# A nanobody against the helical face of a MerR family regulator

A helical surface that mixes nonpolar and charged side chains poses a double problem: a binder must cover the greasy parts closely while leaving polar groups either hydrogen bonded or open to water. Here the surface belongs to a MerR family transcriptional regulator from Aneurinibacillus aneurinilyticus, and the binder is a nanobody. Every structure and binding outcome below is a computed prediction, with no measurement behind it.

Target sequence: MHTYTAKQITDILQSEGQNINLRTVRYCTQIGILPPLELVGNKRVYTDHHLYYIRAVLTLAKTGESLASIQEKLQSLSLEAIKKISEQMPLYHSERVLENQTHKISED

Starting nanobody: QVQLQESGGGLVQPGGSLRLSCAASGDILRKSIKGWYRQSPGKQRELVATISSSGNTNHVYSVKGRFTISRENAKNAWYLQMNSLKPEDTGVYYCHAQATLSRESWGQGTQVTVSS

Co-folded model of the target and the binder:
């Protein structure tokens, strides 16, 4: 299992074409929509499981669903169900480049 | 559309207590995640505490055991009880509501000063 900083998580998601910033990643952590961070040495780190959760949040958010509703939904789901939702996140590729070029970047 | 107004700030001695209140007007806050942020002089605004629509709370480590967030859905209001205040808690406190991942509302801020 890979471990990440919040900045690395943000960079990965941005490289996948997501309109997300470091503030939003940290906010999701702080409100508890993600699993608890893991302790490695004396540092709290993100894992691949946290990536699955954030990707699932981003997927569900595209429907305009409230963050409170997303949080409730994720709390009732298994990791495998969350992984399945995370796989529905739009991937960076040619047929999606035009959409990204016309969308506003979220503020930070 | 949604307007948030803080009250309850002021000057207090170290070890004292204050209770902040956030009153919301406008059409949608029941399904939002409510919170309190603070900003000390020369620092960035930081999260202090959140409360979910289901009542689950989260507090940053520096305030755990001293601050308690609560909500009163019937009044469309939420609160921050601040006990055992320290000079480090001095700053402008903002109430906050996050409706969707991208939609949020902020209050104007209320000054809290902890000084002898």
């Amino acid at each position: 299992m890979h471990t990440y900083t919040a900045k690395q998580i943000t960079d990965i998601l941005q490289s996948e074409g997501q309109n997300i910033n470091l503030r939003t990643v940290r906010y999701c952590t702080q409100i508890g929509i993600l699993p608890p961070l893991e302790l490695v040495g004396n540092k709290r780190v993100y894992t691949d499981h946290h990536l699955y959760y954030i990707r699932a949040v981003l997927t569900l958010a595209k429907t305009g669903e409230s963050l409170a509703s997303i949080q409730e939904k994720l709390q009732s789901l298994s990791l495998e169900a969350i992984k399945k939702i995370s796989e529905q996140m739009p991937l960076y590729h040619s047929e999606r480049v035009l959409e990204n070029q016309t969308h506003k970047i979220s503020e930070d | 559309q949604v307007q948030l107004q803080e009250s309850g700030g002021g000057l207090v001695q170290p070890g004292g207590s204050l209770r902040l209140s956030c009153a919301a007007s406008g059409d949608i806050l029941r399904k939002s995640i409510k919170g309190w942020y603070r900003q000390s002089p020369g620092k960035q605004r930081e999260l202090v505490a959140t409360i979910s629509s289901s009542g689950n709370t989260n507090h940053v480590y520096s305030v755990k055991g001293r601050f308690t967030i609560s909500r009163e859905n019937a009044k469309n209001a939420w609160y921050l009880q601040m006990n055992s205040l320290k000079p480090e808690d001095t700053g402008v406190y903002y109430c906050h509501a996050q409706a969707t991942l991208s939609r949020e509302s902020w209050g104007q801020g209320t000054q809290v000063t902890v000084s002898s």

Numbering is sequential along each chain and follows no antibody scheme. All mutations are in the binder, and each variant is built on and compared with the incumbent, the best design so far.

## CDR3 and the nonpolar patch

The L101S, S102G variant is predicted to bind far worse than the incumbent. Binder L101 rests against target T24, V57 and A61, whereas S102 has no stable partner, and the variant cannot be placed reliably. Losing leucine's nonpolar bulk is a plausible cause, though glycine may also loosen the loop.

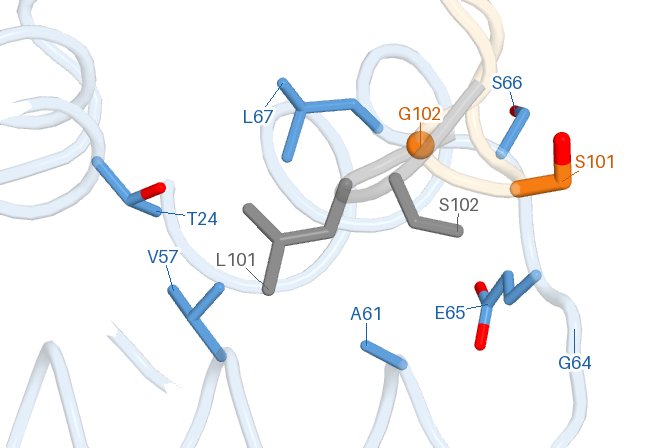
L101S and S102G on the earlier pose near target T24, V57 and A61, with old side chains gray, new ones orange and target residues blue. Here and below, any dashes link polar atoms that lie close in one sampled model; the discussion ignores those that don't recur across predictions.

With I33R, H96W and T100S in place, predicted binding is much weaker. Binder I33 lies against target I31, L67 and A68, H96 meets target Y27, and T100 grazes the target's G64–L67 stretch. No dependable pose results. Arginine may bring an unpaired charge into a nonpolar patch, and tryptophan may crowd the tyrosine.

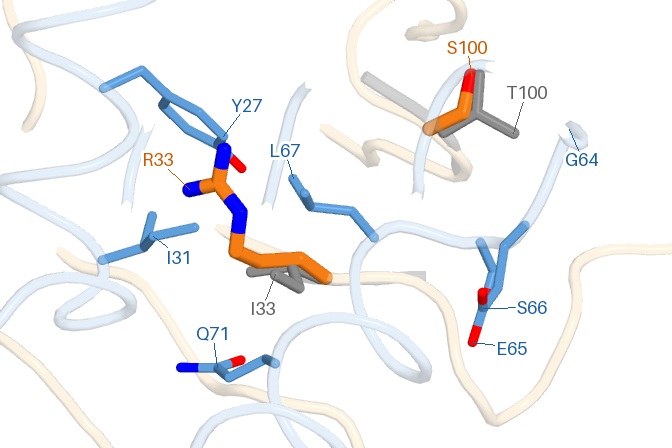
I33R and T100S on the earlier pose, near target Y27, I31 and L67.

Together, T50S, Q98L and T100A sharply lower predicted affinity and leave the binding mode uncertain. Binder T50 contacts target I31, and Q98 contacts target Y27. Serine lacks threonine's methyl group and leucine lacks glutamine's amide, but neither effect can be separated from trimming the peripheral T100.

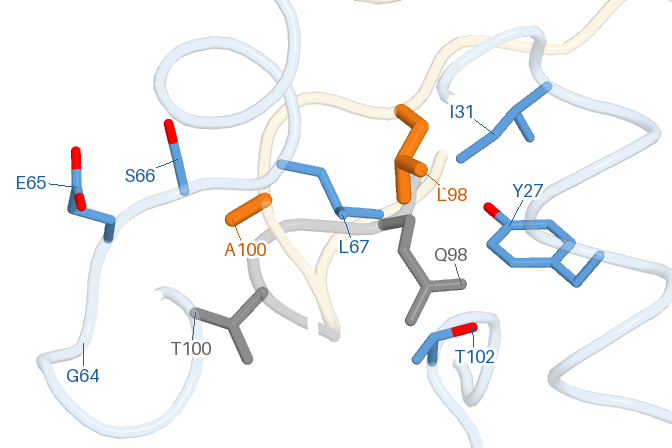
Q98L and T100A, with target Y27, I31 and G64–L67.

For the binder carrying S53G and Q98R, modelled association is strongly disfavored, with no credible pose. Binder S53 only brushes target A68 and E72, which casts more suspicion on replacing Q98 beside target Y27, although added flexibility in CDR2 could contribute.

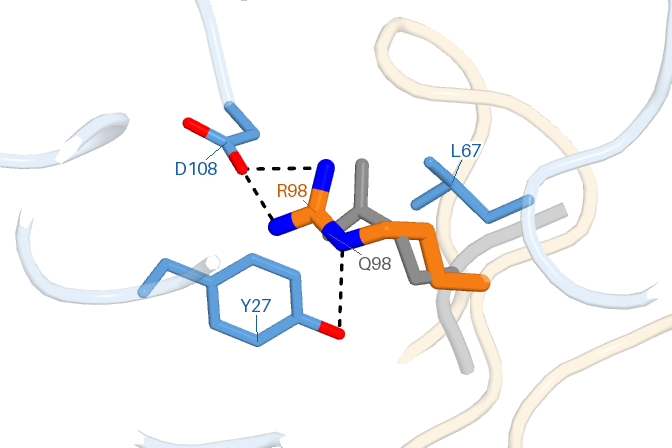
Q98R, with target Y27, L67 and D108.

## The CDR2 rim and the CDR3 contacts

The S54T, N58T variant's affinity is estimated to be higher than the incumbent's. Binder position 54 moves from a glancing contact to packing against target E72. T58 keeps asparagine's hydrogen bond to the backbone of target Q30 and adds contact with target I31. Threonine plausibly suits these mixed surroundings by pairing a hydroxyl with a methyl group. Both mutations are carried forward.

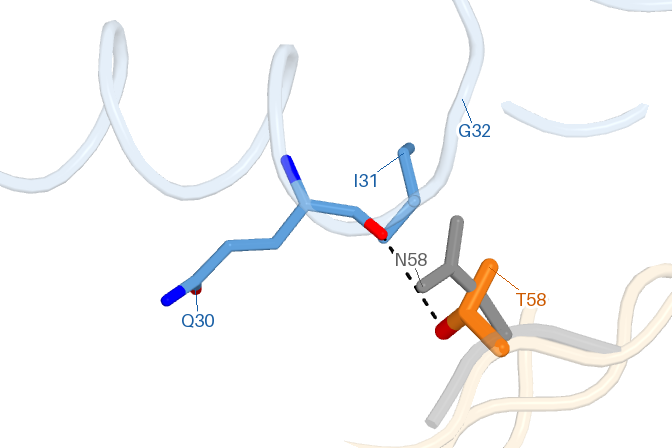
N58T, with target Q30, I31 and G32.

The T54S, A99P pair is predicted to hurt binding badly, and no reliable complex emerges. In the incumbent, binder T54 leans on target E72, and A99 forms a backbone-to-backbone hydrogen bond with target L67. Serine at 54 is compatible with the starting pose, so proline's constraint on CDR3 is the likelier cause.

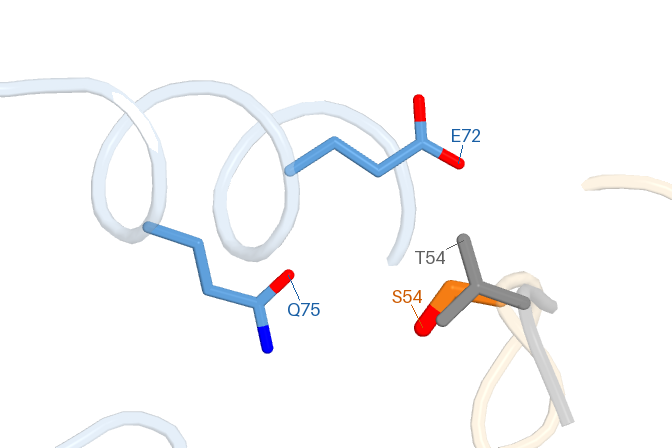
T54S on the earlier pose, near target E72 and Q75.

The I33H, E104V variant is judged far worse in predicted binding and lacks a trustworthy pose. It puts a polar ring where binder I33 meets target I31, L67 and A68, and removes the carboxylate through which binder E104 forms a salt bridge with target R23. Either could be costly.

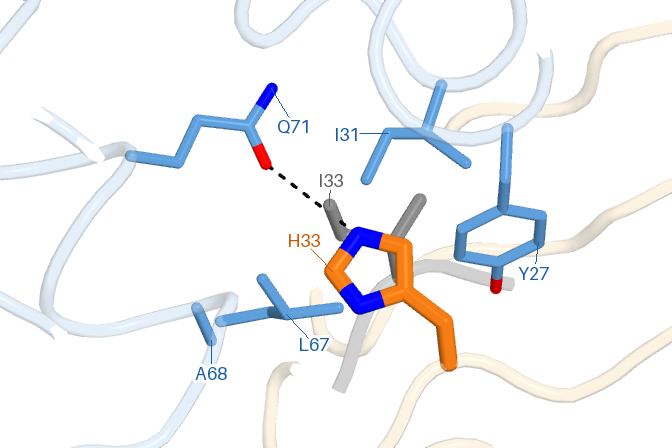
I33H, with target I31, L67 and A68.

With N56R and A99G in place, computed binding is much weaker, and the placement is unresolved. Binder N56 only skims target Q75. Glycine can still make the backbone bond from position 99 to target L67, but its flexibility may make the required conformation harder to hold.

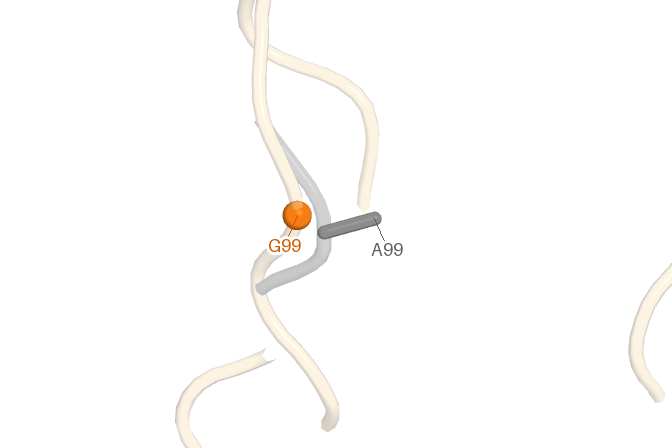
A99G on the earlier pose, with no target residue close enough to be drawn.

## CDR1 and its neighbors

Together, S32H and S52G raise predicted affinity. The binder's two serines make marginal contact with target A68 and Q71, respectively, and neither replacement touches the target consistently. These contacts do not explain the gain, which may arise from loop shape. This variant becomes the incumbent.

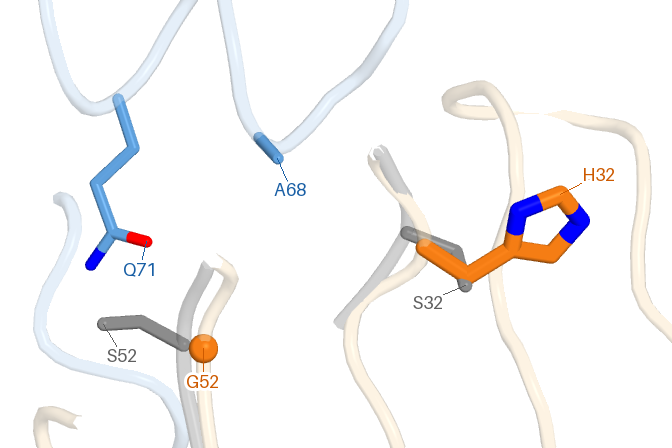
S32H and S52G, with target A68 and Q71.

For the binder carrying I33S, T50V and N56G, predicted association is heavily disfavored, and no pose is well supported. Serine probably covers target I31, L67 and A68 less well than binder I33 does. Valine removes the hydroxyl of binder T50 beside target I31, while glycine removes a slight contact between binder N56 and target Q71.

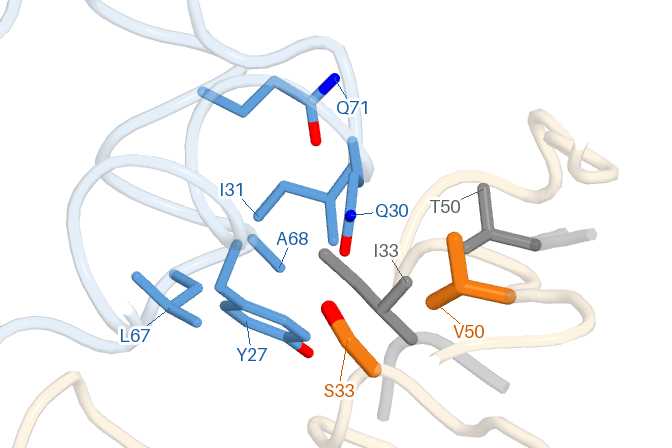
I33S and T50V, with target I31, L67 and A68.

The K31G, T50I, L101V variant's affinity is estimated to be far lower, with no convincing pose. Glycine cannot keep the incumbent's salt bridge from binder K31 to target E72, and isoleucine adds bulk beside target I31. Valine, though nonpolar, may be too short to span target T24, V57, A61 and L67 as binder L101 does.

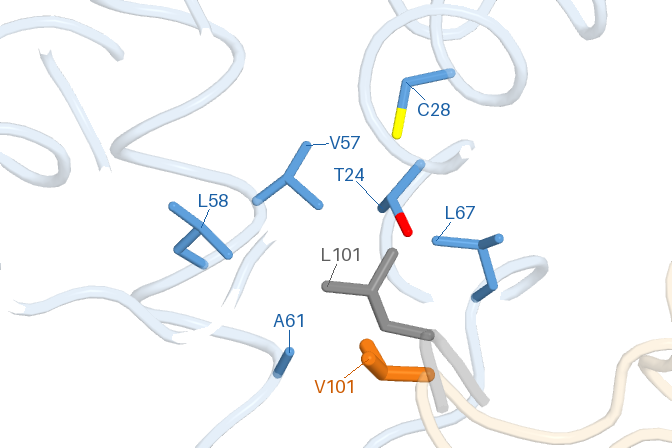
L101V on the earlier pose, near target T24, V57, A61 and L67.

The I33W, A99Y, L101E combination is predicted to hurt binding severely and yields no settled complex. Large rings replace both binder I33, which touches target L67, and A99, which bonds to that residue's backbone. A carboxylate also replaces L101 on a largely nonpolar surface. Crowding and charge burial are both plausible penalties.

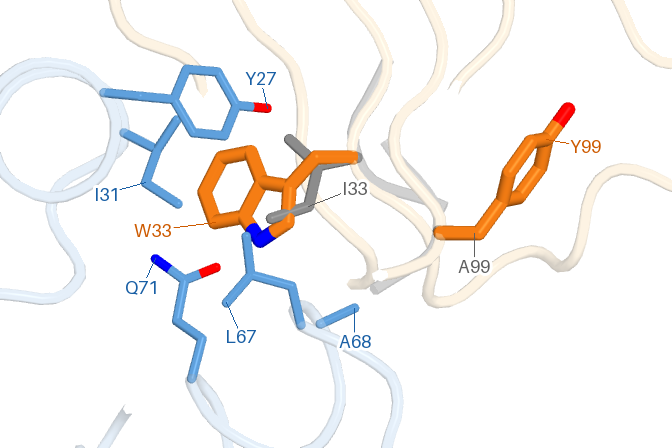
I33W and A99Y on the earlier pose, near target I31, L67 and A68.

The I33F, S53N variant is predicted to bind far worse than the incumbent. Binder F33 keeps the contacts with target I31, L67 and A68 and also reaches Q71. However, binder position 53 trades a hydrogen bond to target E72 for packing on A68, T54 loses target E72, and L101 loses target V57. The larger ring may displace neighboring contacts, although asparagine could also be responsible.

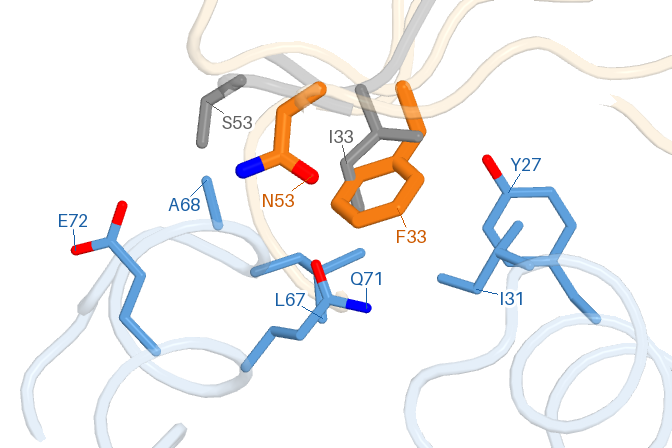
I33F and S53N, with target I31, L67, A68, Q71 and E72.

## CDR2 between target I31 and E72

With G52S, S53P and N56R in place, predicted binding is stronger than the incumbent's. The restored binder S52 has no lasting contact. P53 rests on target A68, giving up serine's hydrogen bond to target E72, while T54 gains one to that glutamate. R56 bonds to the backbone of target I31, where asparagine only grazed target Q71.

There are costs: binder I33 and T50 lose target I31, and T58 loses its bond to the backbone of target Q30. Proline's rigidity and arginine's reach may outweigh these losses. Arginine's presence here also suggests that A99G was the main liability in their earlier pairing. All three mutations are kept.

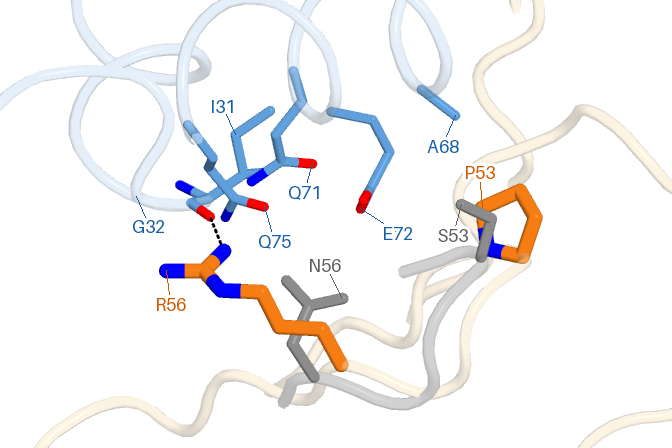
N56R and S53P, with target I31, A68, Q71 and E72.

Together, R56N and A99P greatly lower predicted affinity. Binder N56 loses the bond to the backbone of target I31 and merely brushes Q75, the pose shifts, and binder T54 loses its bond to target E72. P99 retains the backbone bond to target L67, presumably through its carbonyl, since proline has no amide hydrogen. Any penalty from proline here therefore seems to lie in loop geometry.

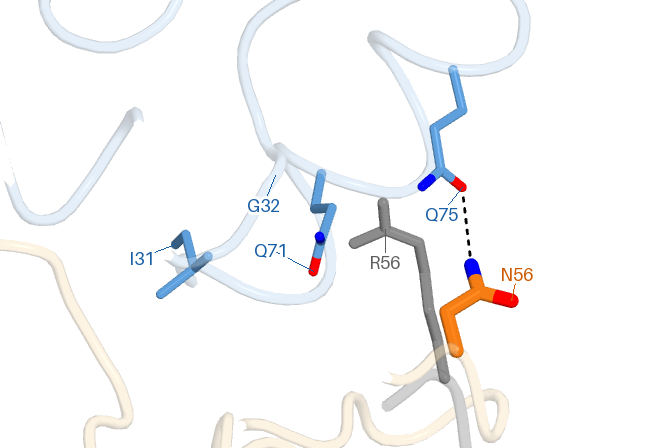
R56N, with target I31, G32, Q71 and Q75.

For the binder carrying P53V and R56Y, modelled association is strongly disfavored. Binder V53 still rests on target A68, but Y56 makes only faint contact with target I31 and Q75, without arginine's hydrogen bond. The bond from binder T54 to target E72 again disappears. Both replacements of R56 thus suggest that it helps position CDR2, though neither is tested alone.

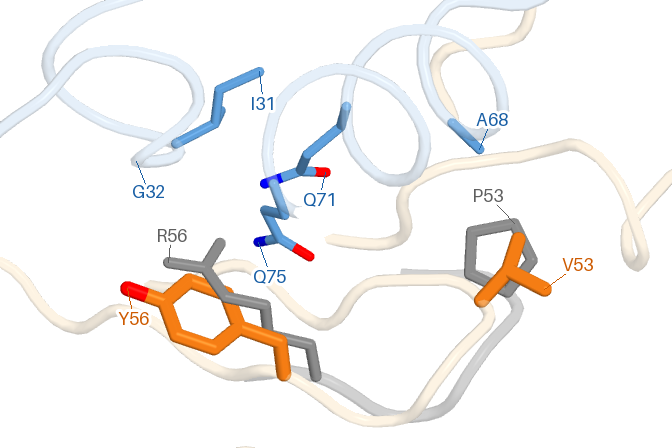
R56Y and P53V, with target I31, A68 and Q75.

## The assembled interface

The best design carries S32H, S53P, S54T, N56R and N58T. It is predicted to bind far better than the starting nanobody, and its interface is modelled with confidence.

Final nanobody: QVQLQESGGGLVQPGGSLRLSCAASGDILRKHIKGWYRQSPGKQRELVATISPTGRTTHVYSVKGRFTISRENAKNAWYLQMNSLKPEDTGVYYCHAQATLSRESWGQGTQVTVSS

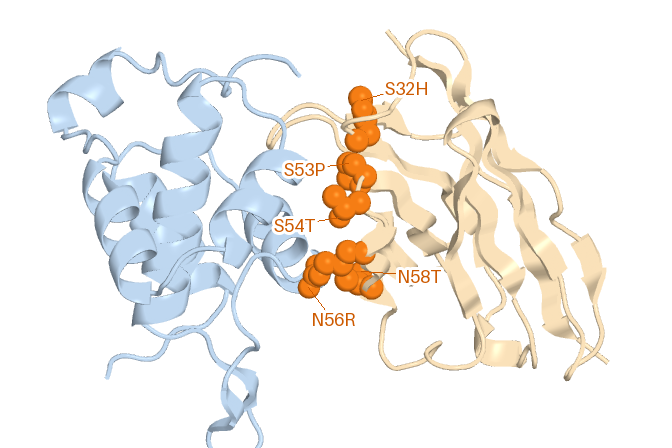
The final complex, with the target pale blue, the binder pale orange and side chains that differ from the start as orange spheres.

Because every variant combines mutations, preferences at single positions remain inferences. The predictions favor medium-sized aliphatic side chains on the nonpolar surface: binder I33 on target L67 and A68, and L101 on target T24, V57, A61 and L67. They also favor keeping binder H96 and Q98 against target Y27, an acidic E104 opposite target R23, and a small A99 bonded to the backbone of target L67. Framework L47 remains against target Q30.

In CDR2, the favored arrangement has a compact proline at 53 on target A68, threonines at 54 and 58 against target E72 and I31, and a long hydrogen-bond donor, R56, reaching the backbone of target I31. The predictions argue against charged, polar or aromatic replacements at binder position 33, smaller or charged ones at 101, and glycine, proline or a bulky ring at 99. Binder T50 is also best left alone, since every variant that changes it is predicted to bind far worse.